# Mutations in a minibinder against an anti-sigma factor antagonist

The target is an anti-sigma factor antagonist from Actinomycetes.

Target sequence: MDIRSEGAILVLSGAFDVRSTGEVRNALYEQLAGYDSDVVVDMSEVSTVDATALRVLAVATRYAWLTGHHLTLRNPSPSVRRMLHLCRMAHAVEVERTAVSA

Starting binder sequence: NKPAAIKKGKRIVKQLEKATKDAARKIKKNGSLSKKDRRKAERLVNKAARSVIAMRKLGLKAHAKVLGGALFSALLVLAQ

Co-folded model of the target and the binder:
């Protein structure tokens, strides 16, 4: 799992599962602890997620909201979206809306 | 002279305080927590509660990281 910060965008690459949730949790919290901007989690290169990873994303979404900000997921794959529904967490996260497509 | 920033900081402290009290209530009401998870969640919530007091005295940024980390971790225990 690779984690990069590009301003208010946290870019994740690889498998986001129980082996990497600690790293991602710490990185999410560091982004959120500034309390000064919305946060985007770019999931374009995330290959897989498990229930533990989705729980981390759900708590981070709630924590951002509690501090007056939004955390949004950018480009979750179809398999990540399916896992959100299977775990009944689709309403616990916020997926970034794509602007008008051409 | 930043009255909007001061107002936002006070709102965030109030929201974090409310979330900390709500988490404490959920820990008491959740009968399915293991002994180990209950003790961990109680320690984290107590740490968050002490940090709210410090944030009032020292300002939001001085203690936001400690409060948020403890609260974030308590919410994770409650979410499993």

Every gain, loss and neutral effect described here, like every structure, is a computational estimate and not a measurement.

## A79L

The A79L variant is less likely to bind, by the model, than the starting design, which serves as the reference. Binder A79, near the end of helix 3, rests against target R55 and shares a backbone hydrogen bond with it. With leucine there, the binder has no reliable placement on the target, perhaps because a larger side chain crowds R55. The mutation is dropped.

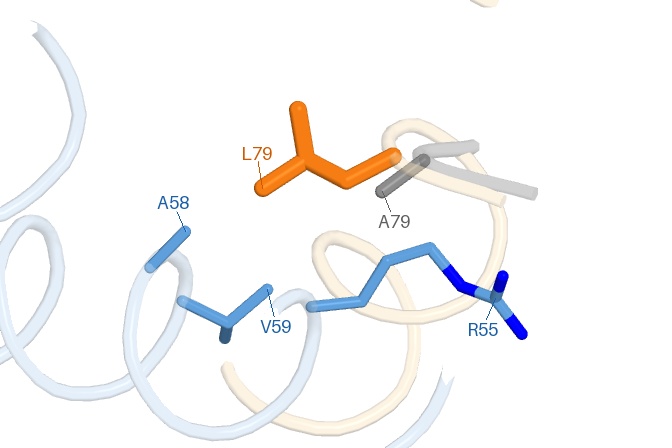
A79L beside target R55, A58 and V59, with the old side chain gray, the new one orange and target residues blue. Dashes in these pictures mark polar contacts in a single prediction; the text counts only contacts that most of the models share.

## L76S

L76S is predicted to destabilize the complex. In the reference, this helix 3 leucine lies against target R25, V56 and V59, whereas the variant has no well-defined binding mode. Serine is short and polar, and probably leaves the hydrophobic valines uncovered. The reference is unchanged.

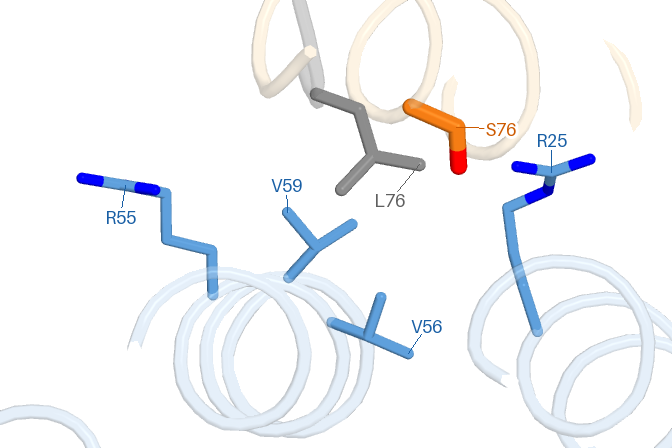
L76S with target R25, R55, V56 and V59.

## A74L and L76M

Together, A74L and L76M are predicted to be helpful. Both lie in helix 3, where position 74 makes no consistent target contact as alanine or leucine. Binder M76 keeps the contacts with target V56 and V59 and trades R25 for R55. Flexible, nonpolar methionine may fit this surface better, but neither mutation is tested alone, so the credit cannot be divided. This variant becomes the reference.

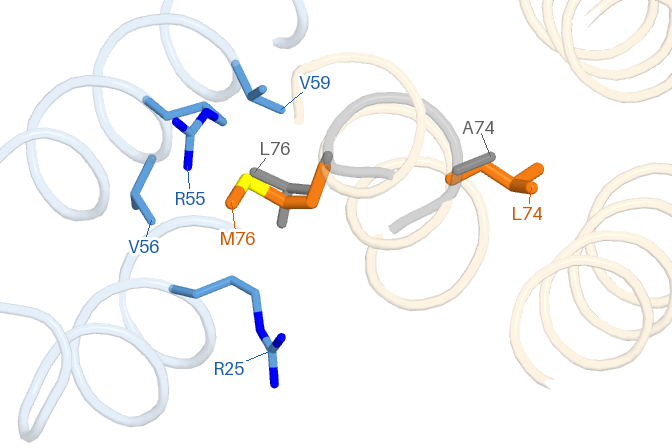
L76M and A74L with target R25, R55, V56 and V59.

## F72Y

F72Y is predicted to be harmful and is not kept. From helix 3, binder F72 nestles among target R25, Y29, V59, A60 and Y63. Tyrosine adds only a hydroxyl, yet the binder's placement becomes uncertain. The site may lack either the room or a hydrogen-bond partner for that group.

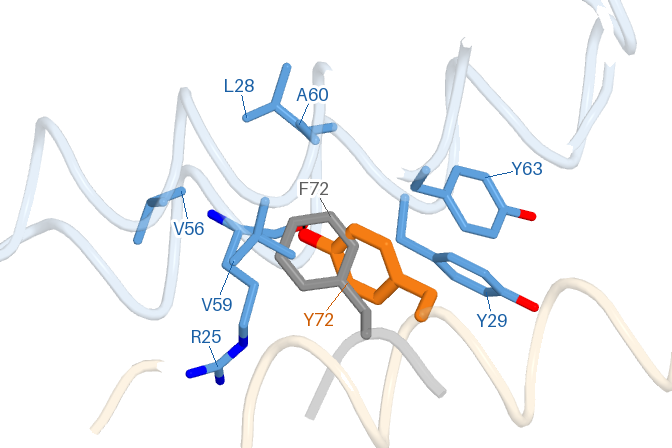
F72Y among target residues including R25, Y29, V59, A60 and Y63.

## M76D

By the model, M76D makes the design less likely to bind. The methionine covers target R55, V56 and V59, and no dependable complex emerges with aspartate. Although a target arginine is close, the cost of burying a charge against valines probably outweighs any attraction. Methionine stays.

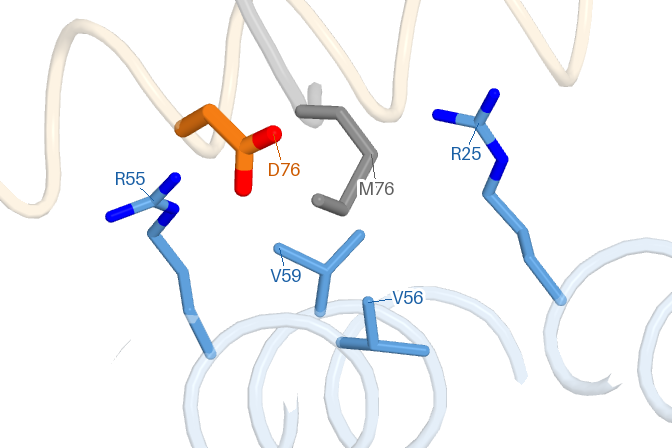
M76D beside target R25, R55, V56 and V59.

## F72V and L75P

Combining F72V with L75P is predicted to destabilize the complex severely, and both are discarded. In the reference, F72 fills its site between target R25 and Y63, while binder L75 touches target V59. The variant cannot be placed with confidence. Valine removes the aromatic ring and proline tends to break helices, so either could be responsible.

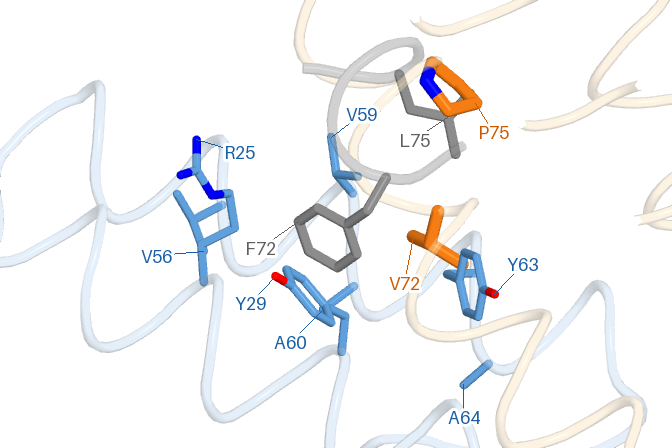
F72V and L75P laid onto the reference pose, with target residues including Y29, V59, A60 and Y63.

## A79E

The prediction for A79E is a harmful one. Alanine sits against target R55, where glutamate could in principle form a salt bridge, but the variant finds no convincing arrangement. Taken with A79L, this suggests that small size matters more here than complementary charge. The reference keeps alanine.

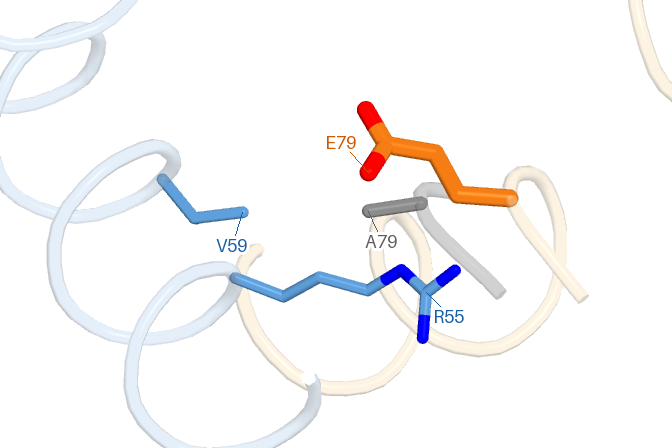
A79E next to target R55 and V59.

## K2E

K2E is predicted to be harmless, with no clear benefit. Position 2, at the start of binder helix 1, has no lasting contact with the target as either residue, which probably explains why its charge can be reversed. The mutation is not carried forward.

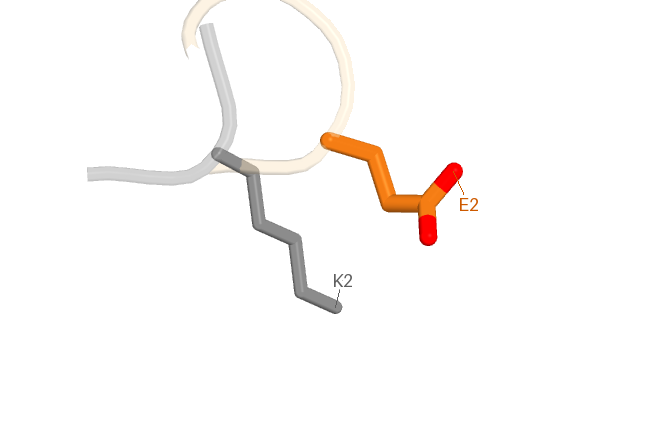
K2E, with no target residue near enough to draw.

## K65Y

With K65Y, the design is less likely to bind, by the model. Binder K65, in helix 3, forms a salt bridge with target E30. Tyrosine cannot supply the positive charge, a plausible reason why the variant lacks a clear binding mode. Lysine is retained.

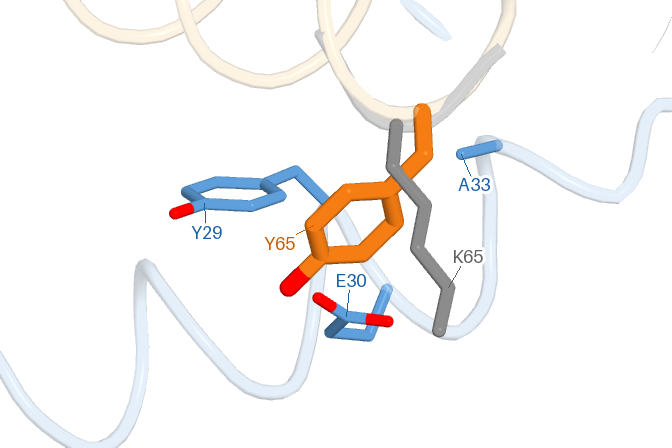
K65Y laid onto the reference pose, near target Y29, E30 and A33.

## I12H and G68L

The pair I12H and G68L is predicted to be very harmful and is set aside. Binder I12, in helix 1, leans on target T67, while binder G68, in helix 3, just grazes target Y29, Y35 and Y63. The variant has no trustworthy placement. Leucine may obstruct a close approach that glycine permits, though the more polar histidine could also contribute.

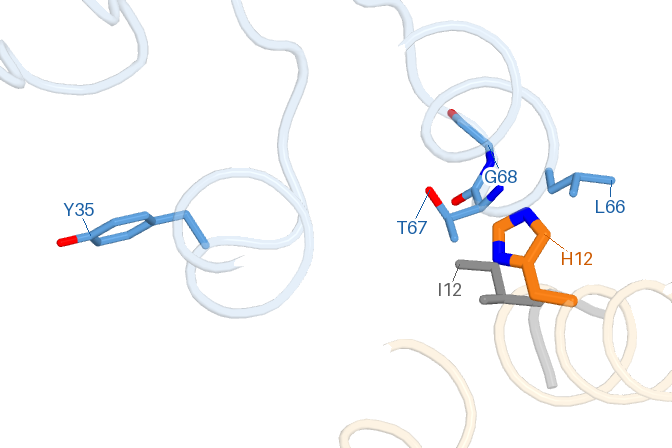
I12H with target Y35, L66, T67 and G68.

## G68W and F72Y

A variant carrying G68W and F72Y is far less likely to bind, by the model. Both binder positions lie near target Y29 and Y63 in the reference, and their new contacts cannot be assigned reliably. Because F72Y alone carries a smaller predicted penalty, tryptophan probably adds harm of its own, plausibly by crowding the tyrosines. Neither mutation is kept.

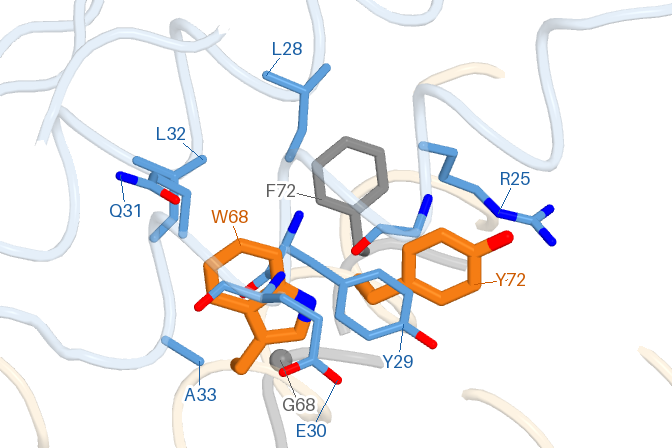
G68W and F72Y laid onto the reference pose, with target residues including R25, Y29, L32 and A33.

## L60I

L60I is predicted to leave the stability of the complex about the same. This binder loop residue contacts target Y35 both before and after, so the similar hydrophobic side chains appear interchangeable. The reference retains leucine.

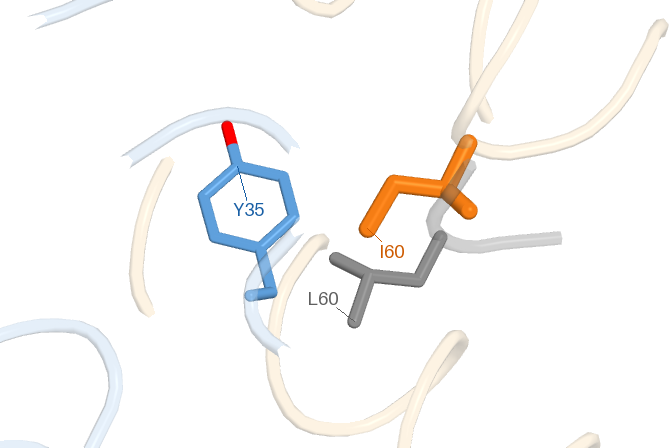
L60I beside target Y35.

## K65M

K65M is predicted to destabilize the complex and is dropped. Methionine resembles lysine in its long, flexible shape but cannot form the salt bridge to target E30, and the binding mode becomes uncertain. Together with K65Y, this points to charge as the useful feature of binder K65.

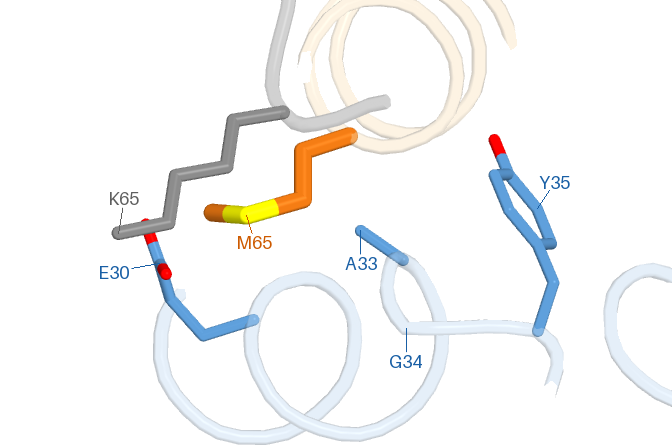
K65M laid onto the reference pose, near target E30, A33, G34 and Y35.

## A41D

A41D makes the design more likely to bind, by the model, and joins the reference. Neither residue at this helix 2 position holds a contact with the target, and the interface changes occur elsewhere. Binder K8 gains a salt bridge with target D36, binder Q15 meets target L66, and binder G69 gains a backbone hydrogen bond to target Y29.

Meanwhile, binder A19 and L60 lose their respective contacts with target L66 and Y35, and binder K26 is no longer near the like charge of target R62. These adjustments may account for the gain, but the contacts do not show how aspartate causes them.

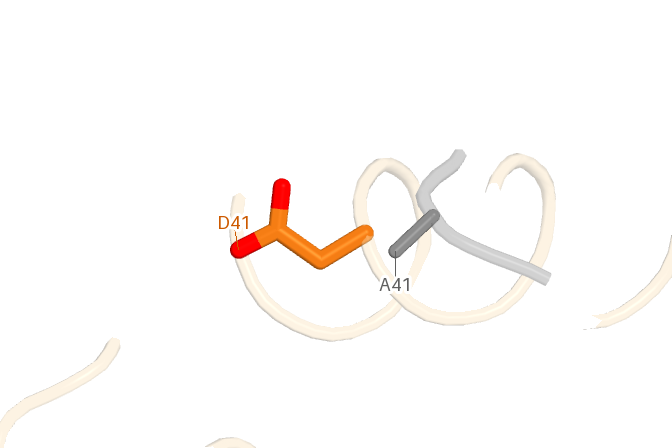
A41D, with no target residue within drawing range.

## M76Q and A79Y

M76Q with A79Y is predicted to be strongly destabilizing, so the reference stands. Binder M76 covers target V56 and V59, and binder A79 lies against target R55 with a backbone hydrogen bond. The variant yields no credible complex. Polarity at 76 and bulk at 79 both echo earlier losses, although their shares here are unknown.

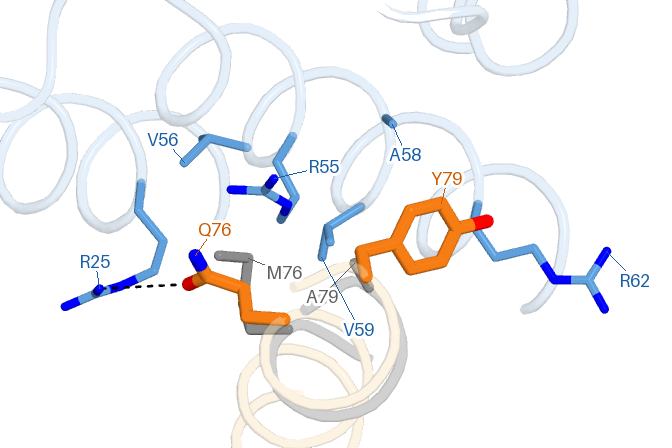
A79Y and M76Q with target residues including R55, V56, V59 and R62.

## M55L

M55L is predicted to stabilize the complex greatly, and this variant becomes the reference. Binder position 55, in helix 2, has no persistent target contact before or after, but the binder shifts on the target. Along helix 2, E42 gains a salt bridge with target R62, and binder V45 and A49 settle against target L66. In helix 1, K8 loses target D36 and Q15 leaves target L66.

Leucine may alter how the binder's helices fit together and so favor the new orientation, though that is an inference.

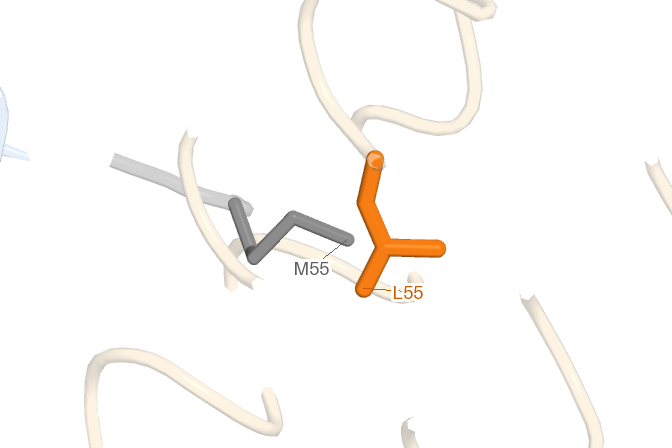
M55L with the old binder laid onto the new pose and no target residue close enough to draw.

## The resulting design

The best design overall carries A41D, M55L, A74L and L76M. By the model, it is far more likely to bind than the starting design, and its interface is predicted with confidence.

Final binder sequence: NKPAAIKKGKRIVKQLEKATKDAARKIKKNGSLSKKDRRKDERLVNKAARSVIALRKLGLKAHAKVLGGALFSLLMVLAQ

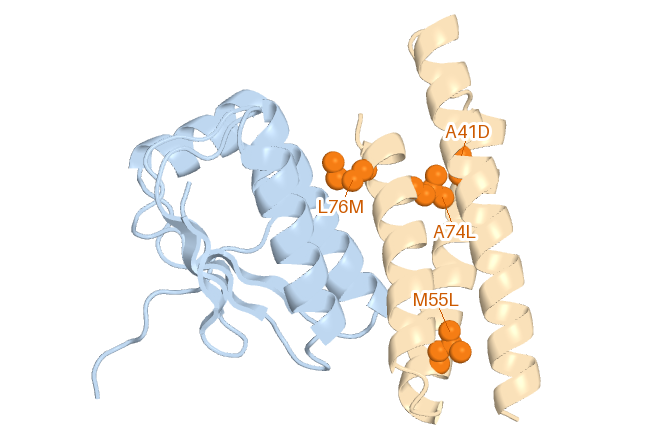
The whole final complex, with the target pale blue, the binder pale orange and side chains that differ from the start as orange spheres.

## What this target wants from a binder

The predictions favor a largely nonpolar face on binder helix 3. F72 occupies the site formed by target R25, Y29, V59, A60 and Y63, where even tyrosine is disfavored. Binder M76 covers target R25, V56 and V59, and this position appears to need a hydrophobic side chain. Binder L71 and L75 extend the surface over target Y63, with L75 also reaching target V59, R62 and L66.

Around this core, the model prefers a positive charge at binder 65, facing target E30, and a small residue at binder 79, against target R55. Glycine is the safest choice at binder 68, although its replacements are tested only alongside other mutations. Binder K65 and G69 also make backbone hydrogen bonds to target Y29.

Helix 2 completes the modelled interface. Binder E42 pairs with target R62, binder V45 and A49 meet target L66, binder V52 and I53 meet target T67, and binder R56 hydrogen-bonds to the backbone of target L32. None of these binder positions is tested by mutation.

The predictions argue against polar residues at binder 72 and 76, bulk at 68 and 79, loss of charge at 65, and probably proline within helix 3. They also favor exploring beyond the contact surface, since mutations at binder 41 and 55 improve predicted binding without a steady target contact of their own.